Student: The target is a DUF2945 domain-containing protein from Nocardia, and the binder is a nanobody. Both chains are numbered sequentially from their first residue.
Target sequence: MFDKLAVGDSVAWWADSHGRGVEAHDPKAVLRSGRVVSVHHHPTEPNRVVACLVECRAPAAGVYIATIRPDQGHQPTVLTRADDH
Starting nanobody: DVQLVESGGGVVQPGGSLRLSCVASGYTASIILMGWYRQAPGKEREKVAHILGRDNISYADSAKGRFTISRDESKNTVYLQMNSLRPEDTAAYYCRAIEFDYVTSYWGQGTLVTVSS

Co-folded model of the target and the binder:
């Protein structure tokens, strides 16, 4: 799913308390969500996404940036495409 | 804050069907997850099914093939159609919701499902 992410997309993913990607059924799973602000590709494989930066909001922390990565097990779901607005 | 009101629970015979409903209100952001959990006496609460976004649906193994989750996004209502009910499905069924950009889950008060002859 990473290769279909675009800036402005709203996404969600399941992570543990250390920020590693986990399955939705994992007892430690917490749902994270936010809006993609950048997509980063492998320097020599231009079709391979290696990270996305996601702008998130937490009640206590305010706005922050989360990094989601295939190699950390993140499996983002697109909630709303940028061009659906 | 989000309020969730479940309905549709009751007593049915084994092999019977029930349809649960949950209506959300009081939300200030998009509700990105709605789902059903259950807790039988003496057991931990467990997932039954959820919908993430428009069409990302997940079922527990115990529900697969027998239960169907669906959502009416225009009314922020989630349904659980439960078919082929068994005595082990006896539990309190709880609705869950999560708003965009928040980690906090909101829960309903539960609706009791009893499957017995």
């Amino acid at each position: 799913m990473f290769d279909k992410l675009a800036v402005g997309d709203s996404v969600a993913w399941w992570a543990d308390s250390h920020g590693r990607g986990v399955e939705a059924h994992d007892p430690k799973a917490v749902l994270r969500s936010g809006r993609v602000v950048s997509v980063h590709h492998h320097p020599t494989e231009p079709n391979r996404v290696v990270a996305c930066l996601v702008e998130c909001r937490a009640p206590a922390a305010g706005v922050y940036i989360a990094t989601i990565r295939p190699d950390q097990g993140h499996q983002p779901t697109v909630l709303t495409r940028a061009d659906d607005h | 804050d989000v309020q969730l009101v479940e309905s549709g629970g009751g007593v049915v015979q084994p092999g019977g069907s029930l349809r649960l409903s949950c209506v959300a209100s009081g939300y200030t952001a998009s509700i990105i997850l709605m789902g059903w959990y259950r807790q039988a006496p003496g057991k931990e609460r467990e997932k039954v099914a959820h919908i993430l976004g428009r069409d990302n649906i997940s079922y527990a193994d115990s529900a697969k093939g027998r239960f169907t989750i669906s959502r009416d996004e225009s009314k922020n209502t989630v349904y659980l159609q439960m078919n082929s009910l068994r005595p082990e499905d006896t539990a309190a069924y709880y609705c869950r919701a999560i708003e965009f950009d928040y980690v906090t889950s909101y829960w309903g008060q539960g609706t009791l499902v009893t499957v017995s002859s």
Everything said here about binding is inferred by computation; none of it has been observed in an experiment. The first candidate carries p.Phe100Tyr, in CDR3 of the nanobody. How does it compare with the start?

Tutor: It ranks worse in silico, so the starting design remains the current lead. Phe100 lies against the target's Ser10, Ser33, Gly34 and Leu79. Tyr100 keeps all of that packing, and its side chain adds a hydrogen bond to the backbone of target Gly34. The contacts therefore don't explain the drop; perhaps the extra hydroxyl costs more than its bond returns.

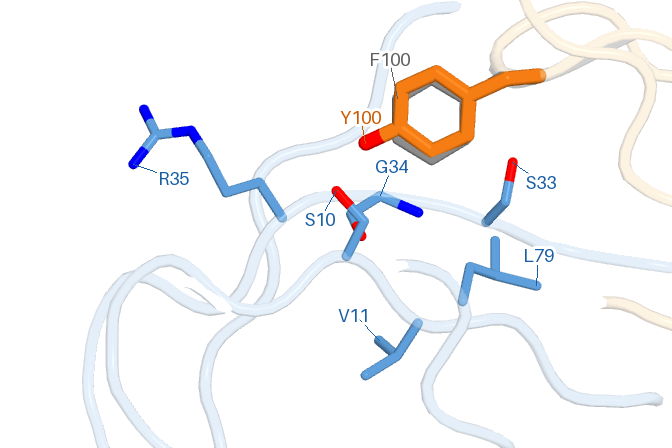
Close-up of p.Phe100Tyr, with the old side chain in gray, the new one in orange and target residues, including Ser10, Ser33, Gly34 and Leu79, in blue. Dashes in these pictures mark polar contacts in a single prediction; the text follows the consensus of the predictions, so the two can differ.

Student: Next is p.Val103Ile, also in CDR3. Does one more carbon matter?

Tutor: Hardly: its predicted affinity is about level with the current lead, which stays in place. Val103 packs against target Val30 and Arg32, whereas Ile103 keeps only Val30. Both side chains are greasy and similar in size, which may be why the swap is close to neutral.

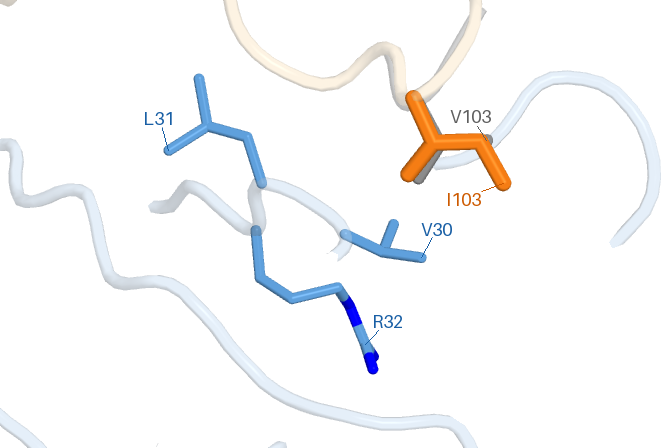
Close-up of p.Val103Ile beside target residues Val30, Leu31 and Arg32.

Student: Back to position 100, this time with p.Phe100Lys. What does a charged side chain do there?

Tutor: This candidate underperforms the current lead in silico and is not carried forward. The aromatic packing on Ser10, Ser33, Gly34 and Leu79 disappears. Lys100 makes a backbone hydrogen bond to target Ser33, but the binder's Asp101 loses its own, so little is gained. A likely problem is positive charge on a part of the target that already holds Arg35.

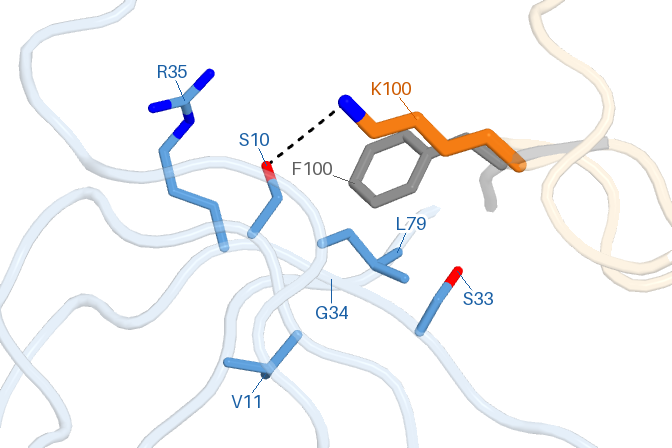
Close-up of p.Phe100Lys, with target residues Ser10, Ser33, Gly34, Arg35 and Leu79 among those drawn.

Student: And the opposite charge, p.Phe100Glu?

Tutor: It is a better predicted binder, and it becomes the current lead. Glu100 has only faint contact with target Ser10, Ser33 and Leu79. Nearby, Tyr102 gains packing on Ala58 and Val103 moves from Val30 to Leu31, while Asp101 loses its backbone bond to Ser33 and its packing on Arg57. Lysine gives up the aromatic packing too, so lost packing alone can't separate the two. The sign of the charge, near target arginines, is a reasonable inference.

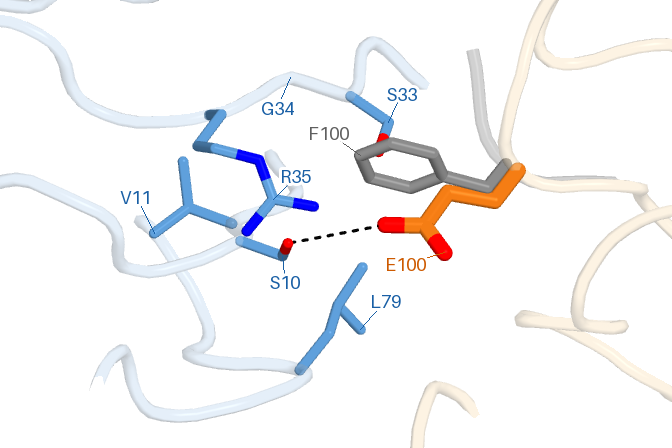
Close-up of p.Phe100Glu, with target residues Ser10, Ser33, Gly34, Arg35 and Leu79 among those drawn.

Student: With Glu100 in place, the next candidate has p.Tyr102Ile, in CDR3. How does it do?

Tutor: It ranks far worse, and the Glu100 design stays the current lead. Tyr102 covers target Arg57, Ala58 and Pro59; Ile102 reaches only Pro59. The whole modelled pose shifts as well: His50 comes off Trp14, Asn56 loses its hydrogen bond to Thr77, and Val103 leaves Leu31. Isoleucine is greasy but lacks the broad aromatic ring, which probably matters here.

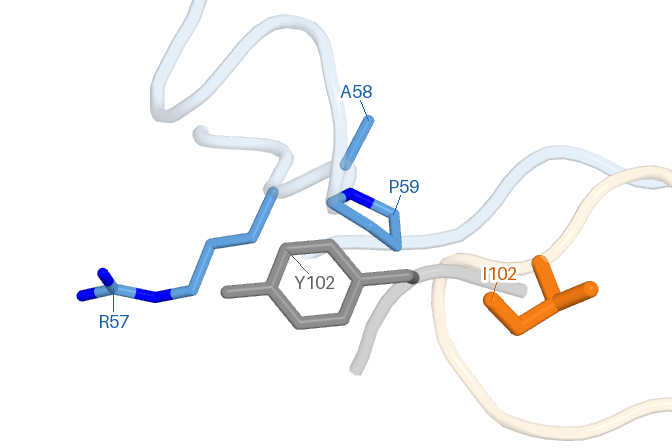
Close-up of p.Tyr102Ile beside target residues Arg57, Ala58 and Pro59.

Student: Now three changes together: p.Ile32Leu in CDR1, p.His50Asn in CDR2 and p.Tyr102Arg in CDR3. What is the result?

Tutor: Predicted affinity falls a long way, and the current lead is unchanged. In that lead, Ile32 packs on target Leu79, His50 on Trp14, and Tyr102 on Arg57, Ala58 and Pro59. For the triple variant the model settles on no reliable placement, so its new contacts can't be read. Arginine facing target Arg57 looks unfavorable, but nothing here separates the three changes.

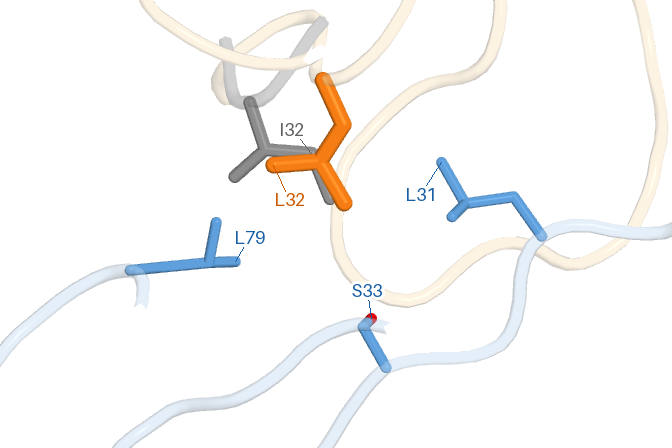
Close-up of p.Ile32Leu near target residues Leu31, Ser33 and Leu79.

Student: What about p.Asp101Gly, in CDR3?

Tutor: It is a poorer predicted binder, so the current lead holds. Asp101 forms a salt bridge with target Arg57. Gly101 has no side chain to do so and offers only a backbone hydrogen bond to Ser33. Val103 picks up Val30, but Asn56 loses its bond to Thr77 and Tyr102 loses Arg57 and Ala58. Losing the charge pair is the simplest explanation.

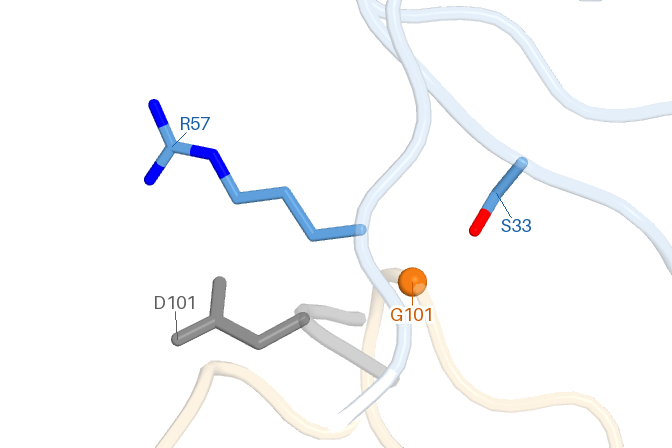
Close-up of p.Asp101Gly beside target residues Ser33 and Arg57.

Student: Position 103 returns with p.Val103Tyr. Is there room for a ring?

Tutor: Apparently not: the candidate ranks far worse, and the current lead stays. Val103 packs on target Leu31, but with Tyr103 no dependable pose emerges. Isoleucine is roughly neutral here in the starting design, so sheer size is a plausible culprit.

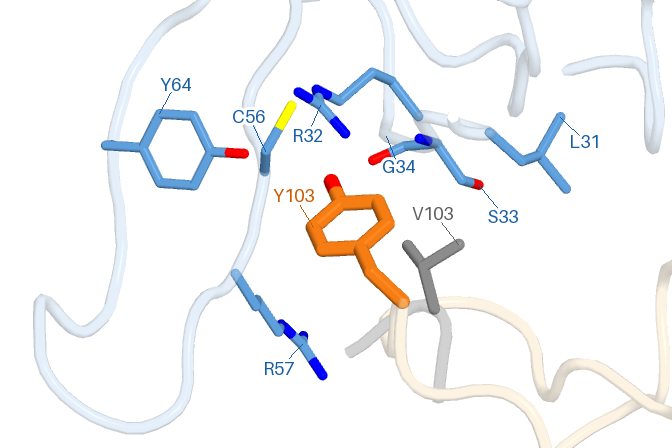
Close-up of p.Val103Tyr laid onto the earlier design's pose, with target residues including Leu31, Arg32 and Arg57.

Student: Then p.Asn56Asp, in CDR2, which swaps an amide for an acid. Better or worse?

Tutor: It outperforms the current lead in silico and replaces it. Yet the listed contacts are identical: both residues pack on target Thr77 and hydrogen-bond to it. The contacts don't explain the gain; all that clearly changes is the added negative charge.

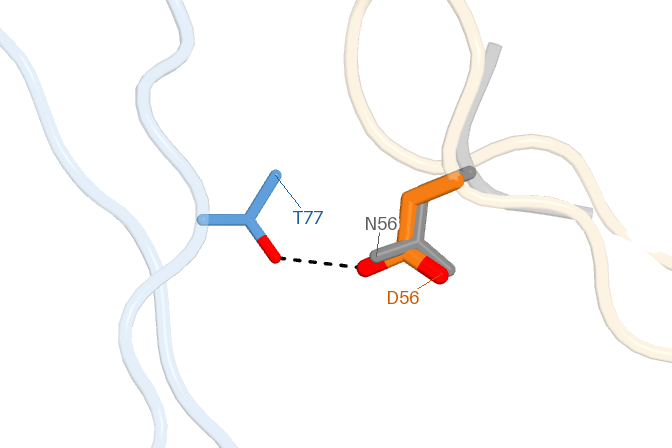
Close-up of p.Asn56Asp beside target residue Thr77.

Student: On that new lead comes p.His50Leu, in CDR2. How does it fare?

Tutor: It ranks far worse, and the Glu100, Asp56 design remains the current lead. His50 packs on target Trp14, while the Leu50 variant yields no trustworthy pose. Leucine should suit a greasy neighbor like tryptophan, so the contacts leave this result unexplained.

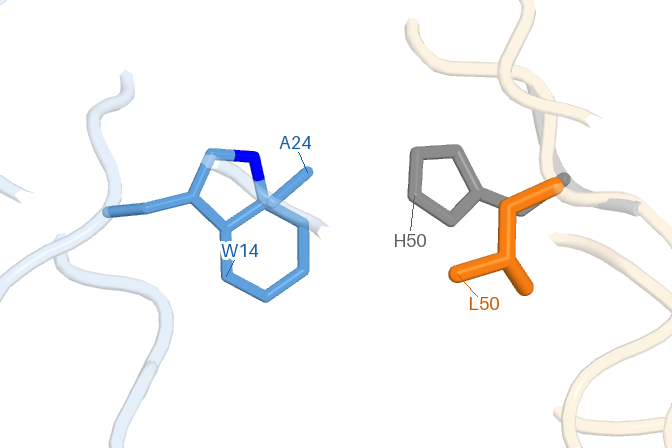
Close-up of p.His50Leu laid onto the earlier design's pose, near target residues Trp14 and Ala24.

Student: p.Tyr102Ile comes round again, now alongside Asp56. Does the new background change anything?

Tutor: No, it is again a far poorer predicted binder, and the current lead stays. Ile102 only grazes target Pro59, where Tyr102 packs on Arg57, Ala58 and Pro59, and His50 again loses Trp14. Two backgrounds now agree that isoleucine is a weak stand-in for the tyrosine ring.

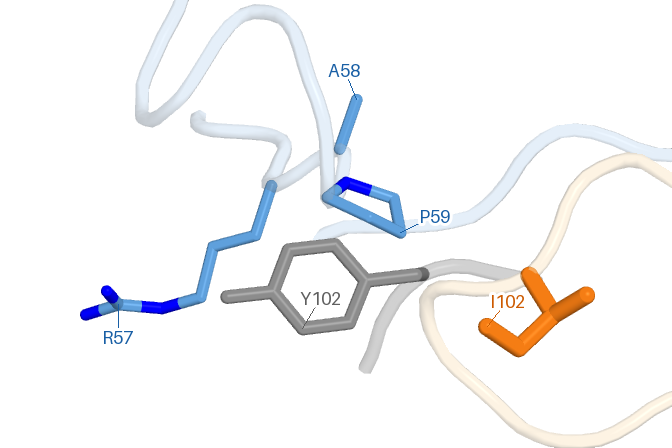
Close-up of p.Tyr102Ile in the Asp56 background, beside target residues Arg57, Ala58 and Pro59.

Student: How about p.His50Trp, a much larger side chain in CDR2?

Tutor: The candidate ranks worse, so the lead keeps His50. Trp50 stays on target Trp14 and even adds Ala24. More contact doesn't bring a better prediction here; the cost of fitting such a bulky group may outweigh it.

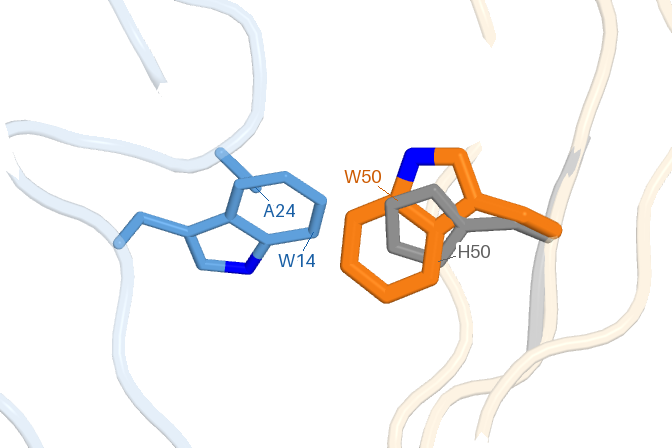
Close-up of p.His50Trp beside target residues Trp14 and Ala24.

Student: Another triple follows: p.Ser30Asn in CDR1, p.His50Leu in CDR2 and p.Glu100Phe in CDR3. What happens?

Tutor: Predicted affinity rises, and this becomes the current lead. Neither Ser30 nor Asn30 holds a steady target contact. Leu50 packs on Trp14, as His50 does. Phe100 regains packing on Ser10, Ser33, Gly34 and Leu79, plus a backbone hydrogen bond to Ser33. Elsewhere, the binder's Lys47 packs on Trp14 and Ala24, and Tyr59 makes a backbone bond to His25, though Val103 loses Leu31. More greasy contact may help, but the gain belongs to the set: p.His50Leu alone ranks far worse in the previous background.

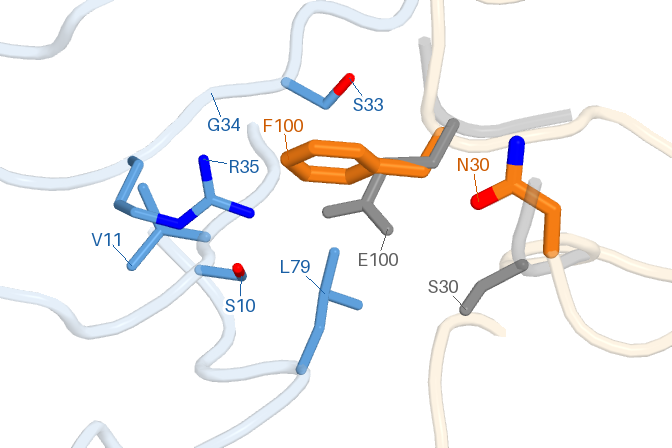
Close-up of p.Glu100Phe and p.Ser30Asn, with target residues Ser10, Ser33, Gly34, Arg35 and Leu79 among those drawn.

Student: Next, p.Leu33Trp in CDR1 joins p.Ile98Trp and p.Asp101Glu in CDR3. Does the interface accept them?

Tutor: The candidate ranks far worse, and the current lead is retained. Leu33 packs on target Trp14 and Leu31, Ile98 on Leu31, and Asp101 makes slight contact with Arg57. The variant gives no reliable pose. Two added tryptophans may simply be too bulky, but the changes aren't tested apart.

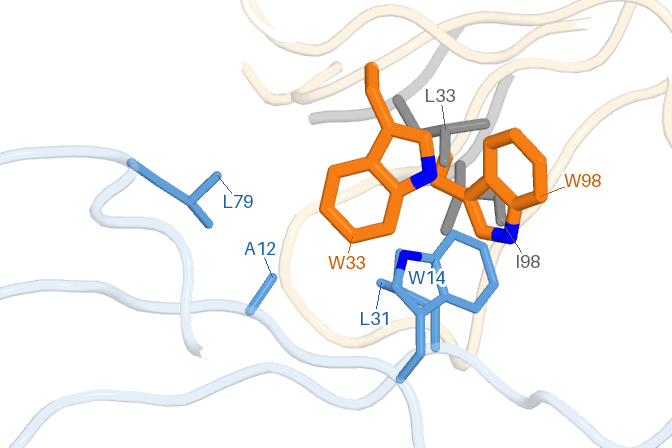
Close-up of p.Leu33Trp and p.Ile98Trp laid onto the earlier design's pose, near target residues Ala12, Trp14, Leu31 and Leu79.

Student: Then p.Ser58Asn and p.Tyr59Thr in CDR2, with p.Phe100Met in CDR3?

Tutor: This one underperforms by a wide margin in silico, leaving the lead as it is. Ser58 lightly touches target Ala24, Tyr59 makes the backbone bond to His25, and Phe100 packs on Ser10, Ser33, Gly34 and Leu79. No dependable pose is modelled for the variant. Losing the aromatic ring at 100 could contribute, but the blame can't be divided.

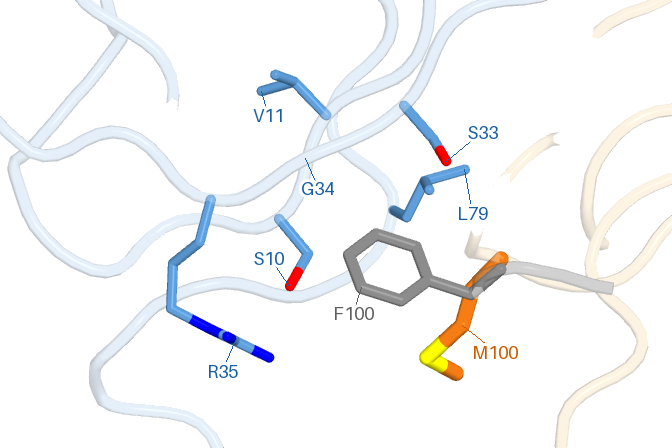
Close-up of p.Phe100Met laid onto the earlier design's pose, with target residues Ser10, Ser33, Gly34 and Leu79 among those drawn.

Student: And p.Leu33Thr, p.Leu50Phe and p.Asp101Phe, one in each CDR?

Tutor: It is a far poorer predicted binder, and the lead stands. Thr33 loses target Trp14 and only brushes Leu31. Phe50 still packs on Trp14, and Phe101 packs on Arg57. Lys47 swaps its packing on Trp14 and Ala24 for a side-chain hydrogen bond to Ala24's backbone; Val103 gains Leu31, but Tyr59 loses its bond to His25. The smaller, more polar Thr33 is one suspect among three.

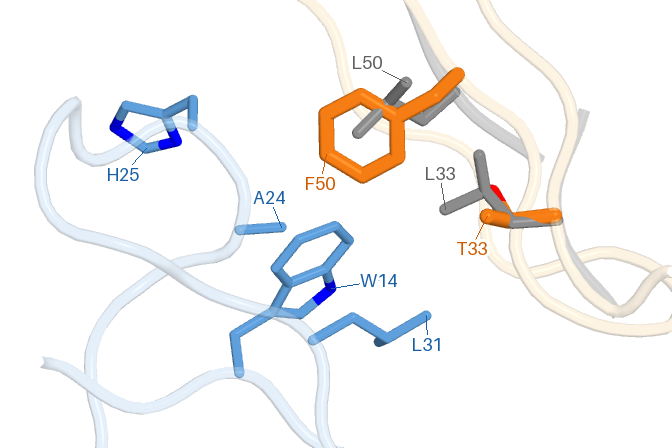
Close-up of p.Leu50Phe and p.Leu33Thr beside target residues Trp14, Ala24, His25 and Leu31.

Student: A single trim now: p.Leu52Val, in CDR2. Does it matter?

Tutor: A great deal: it ranks far worse, and Leu52 stays in the lead. Leu52 packs on target Ala12, Leu31 and Thr77, whereas Val52 contacts Trp14 instead, and Tyr59's bond to His25 is lost. The shorter side chain probably fills this greasy patch less well.

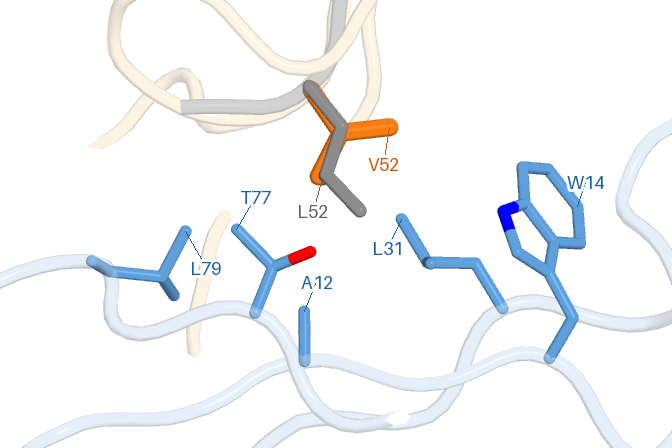
Close-up of p.Leu52Val, with target residues Ala12, Trp14, Leu31, Thr77 and Leu79.

Student: What of p.Ala29Ser, in CDR1?

Tutor: It ranks worse, so the current lead carries on. Neither Ala29 nor Ser29 holds a steady target contact. Lys47 trades its packing on target Trp14 for a hydrogen bond to Ala24's backbone, and Val103 gains Leu31. These mixed shifts don't clearly explain the result.

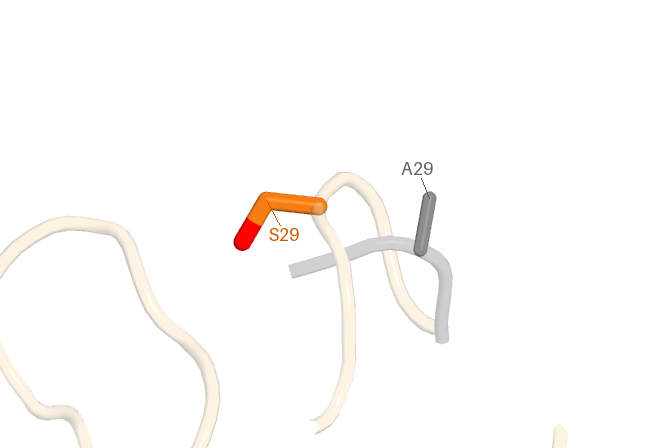
Close-up of p.Ala29Ser, with the old binder laid onto the new pose and no target residue close enough to be drawn.

Student: And p.Leu50Val, in CDR2?

Tutor: Predicted affinity falls far, and the lead is kept. Leu50 packs on target Trp14; the Val50 variant has no reliable pose. Valine is greasy but shorter, so reduced reach toward Trp14 is a fair inference.

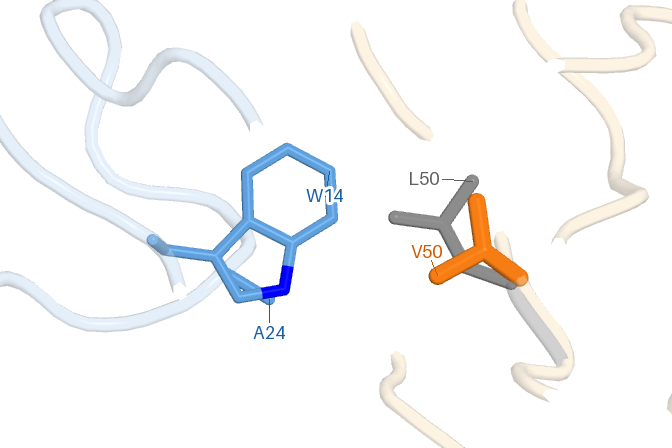
Close-up of p.Leu50Val laid onto the earlier design's pose, near target residues Trp14 and Ala24.

Student: Which design is best overall, then?

Tutor: The one with Asn30, Leu50 and Asp56, and with Phe100 as in the start. It ranks far better than the starting design, and its interface is modelled with confidence.
Best design: DVQLVESGGGVVQPGGSLRLSCVASGYTANIILMGWYRQAPGKEREKVALILGRDDISYADSAKGRFTISRDESKNTVYLQMNSLRPEDTAAYYCRAIEFDYVTSYWGQGTLVTVSS

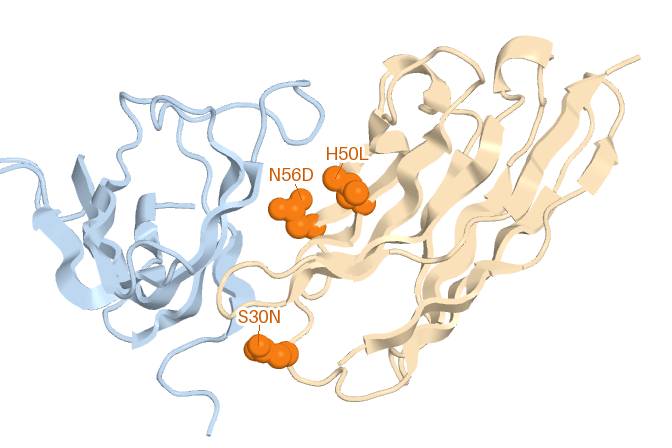
The whole final complex, with the target in pale blue, the binder in pale orange and the side chains that differ from the start as orange spheres.

Student: So what does this target want from a binder?

Tutor: The predictions favor a greasy core set against target Ala12, Trp14, Leu31 and Leu79. Binder Ile32, Leu33, Leu50, Leu52 and Ile98 supply it. Trimming Leu50 or Leu52 to valine is strongly disfavored. Changes at 32, 33 and 98 are tried only in groups, so advice to keep those residues is more tentative.

At 102, the predictions favor tyrosine over Arg57, Ala58 and Pro59; isoleucine fails in two backgrounds. At 101, aspartate beats glycine, consistent with a negative charge facing Arg57. At 56, aspartate beats asparagine beside Thr77, for reasons the contacts don't show.

Position 100 depends on its surroundings. Glutamate beats phenylalanine in the starting design, yet phenylalanine returns in the best one, alongside Leu50 and Asn30. Tyrosine and lysine both rank worse than phenylalanine in the starting design. Leu50 is just as dependent on context: it ranks far worse alone, but belongs to the winning set.

What to avoid, on these predictions, is a positive charge at 100, a bulky ring at 103 and tryptophan at 50. Position 29 is a caution too: serine there ranks worse without touching the target, so a residue outside the contact surface can still matter.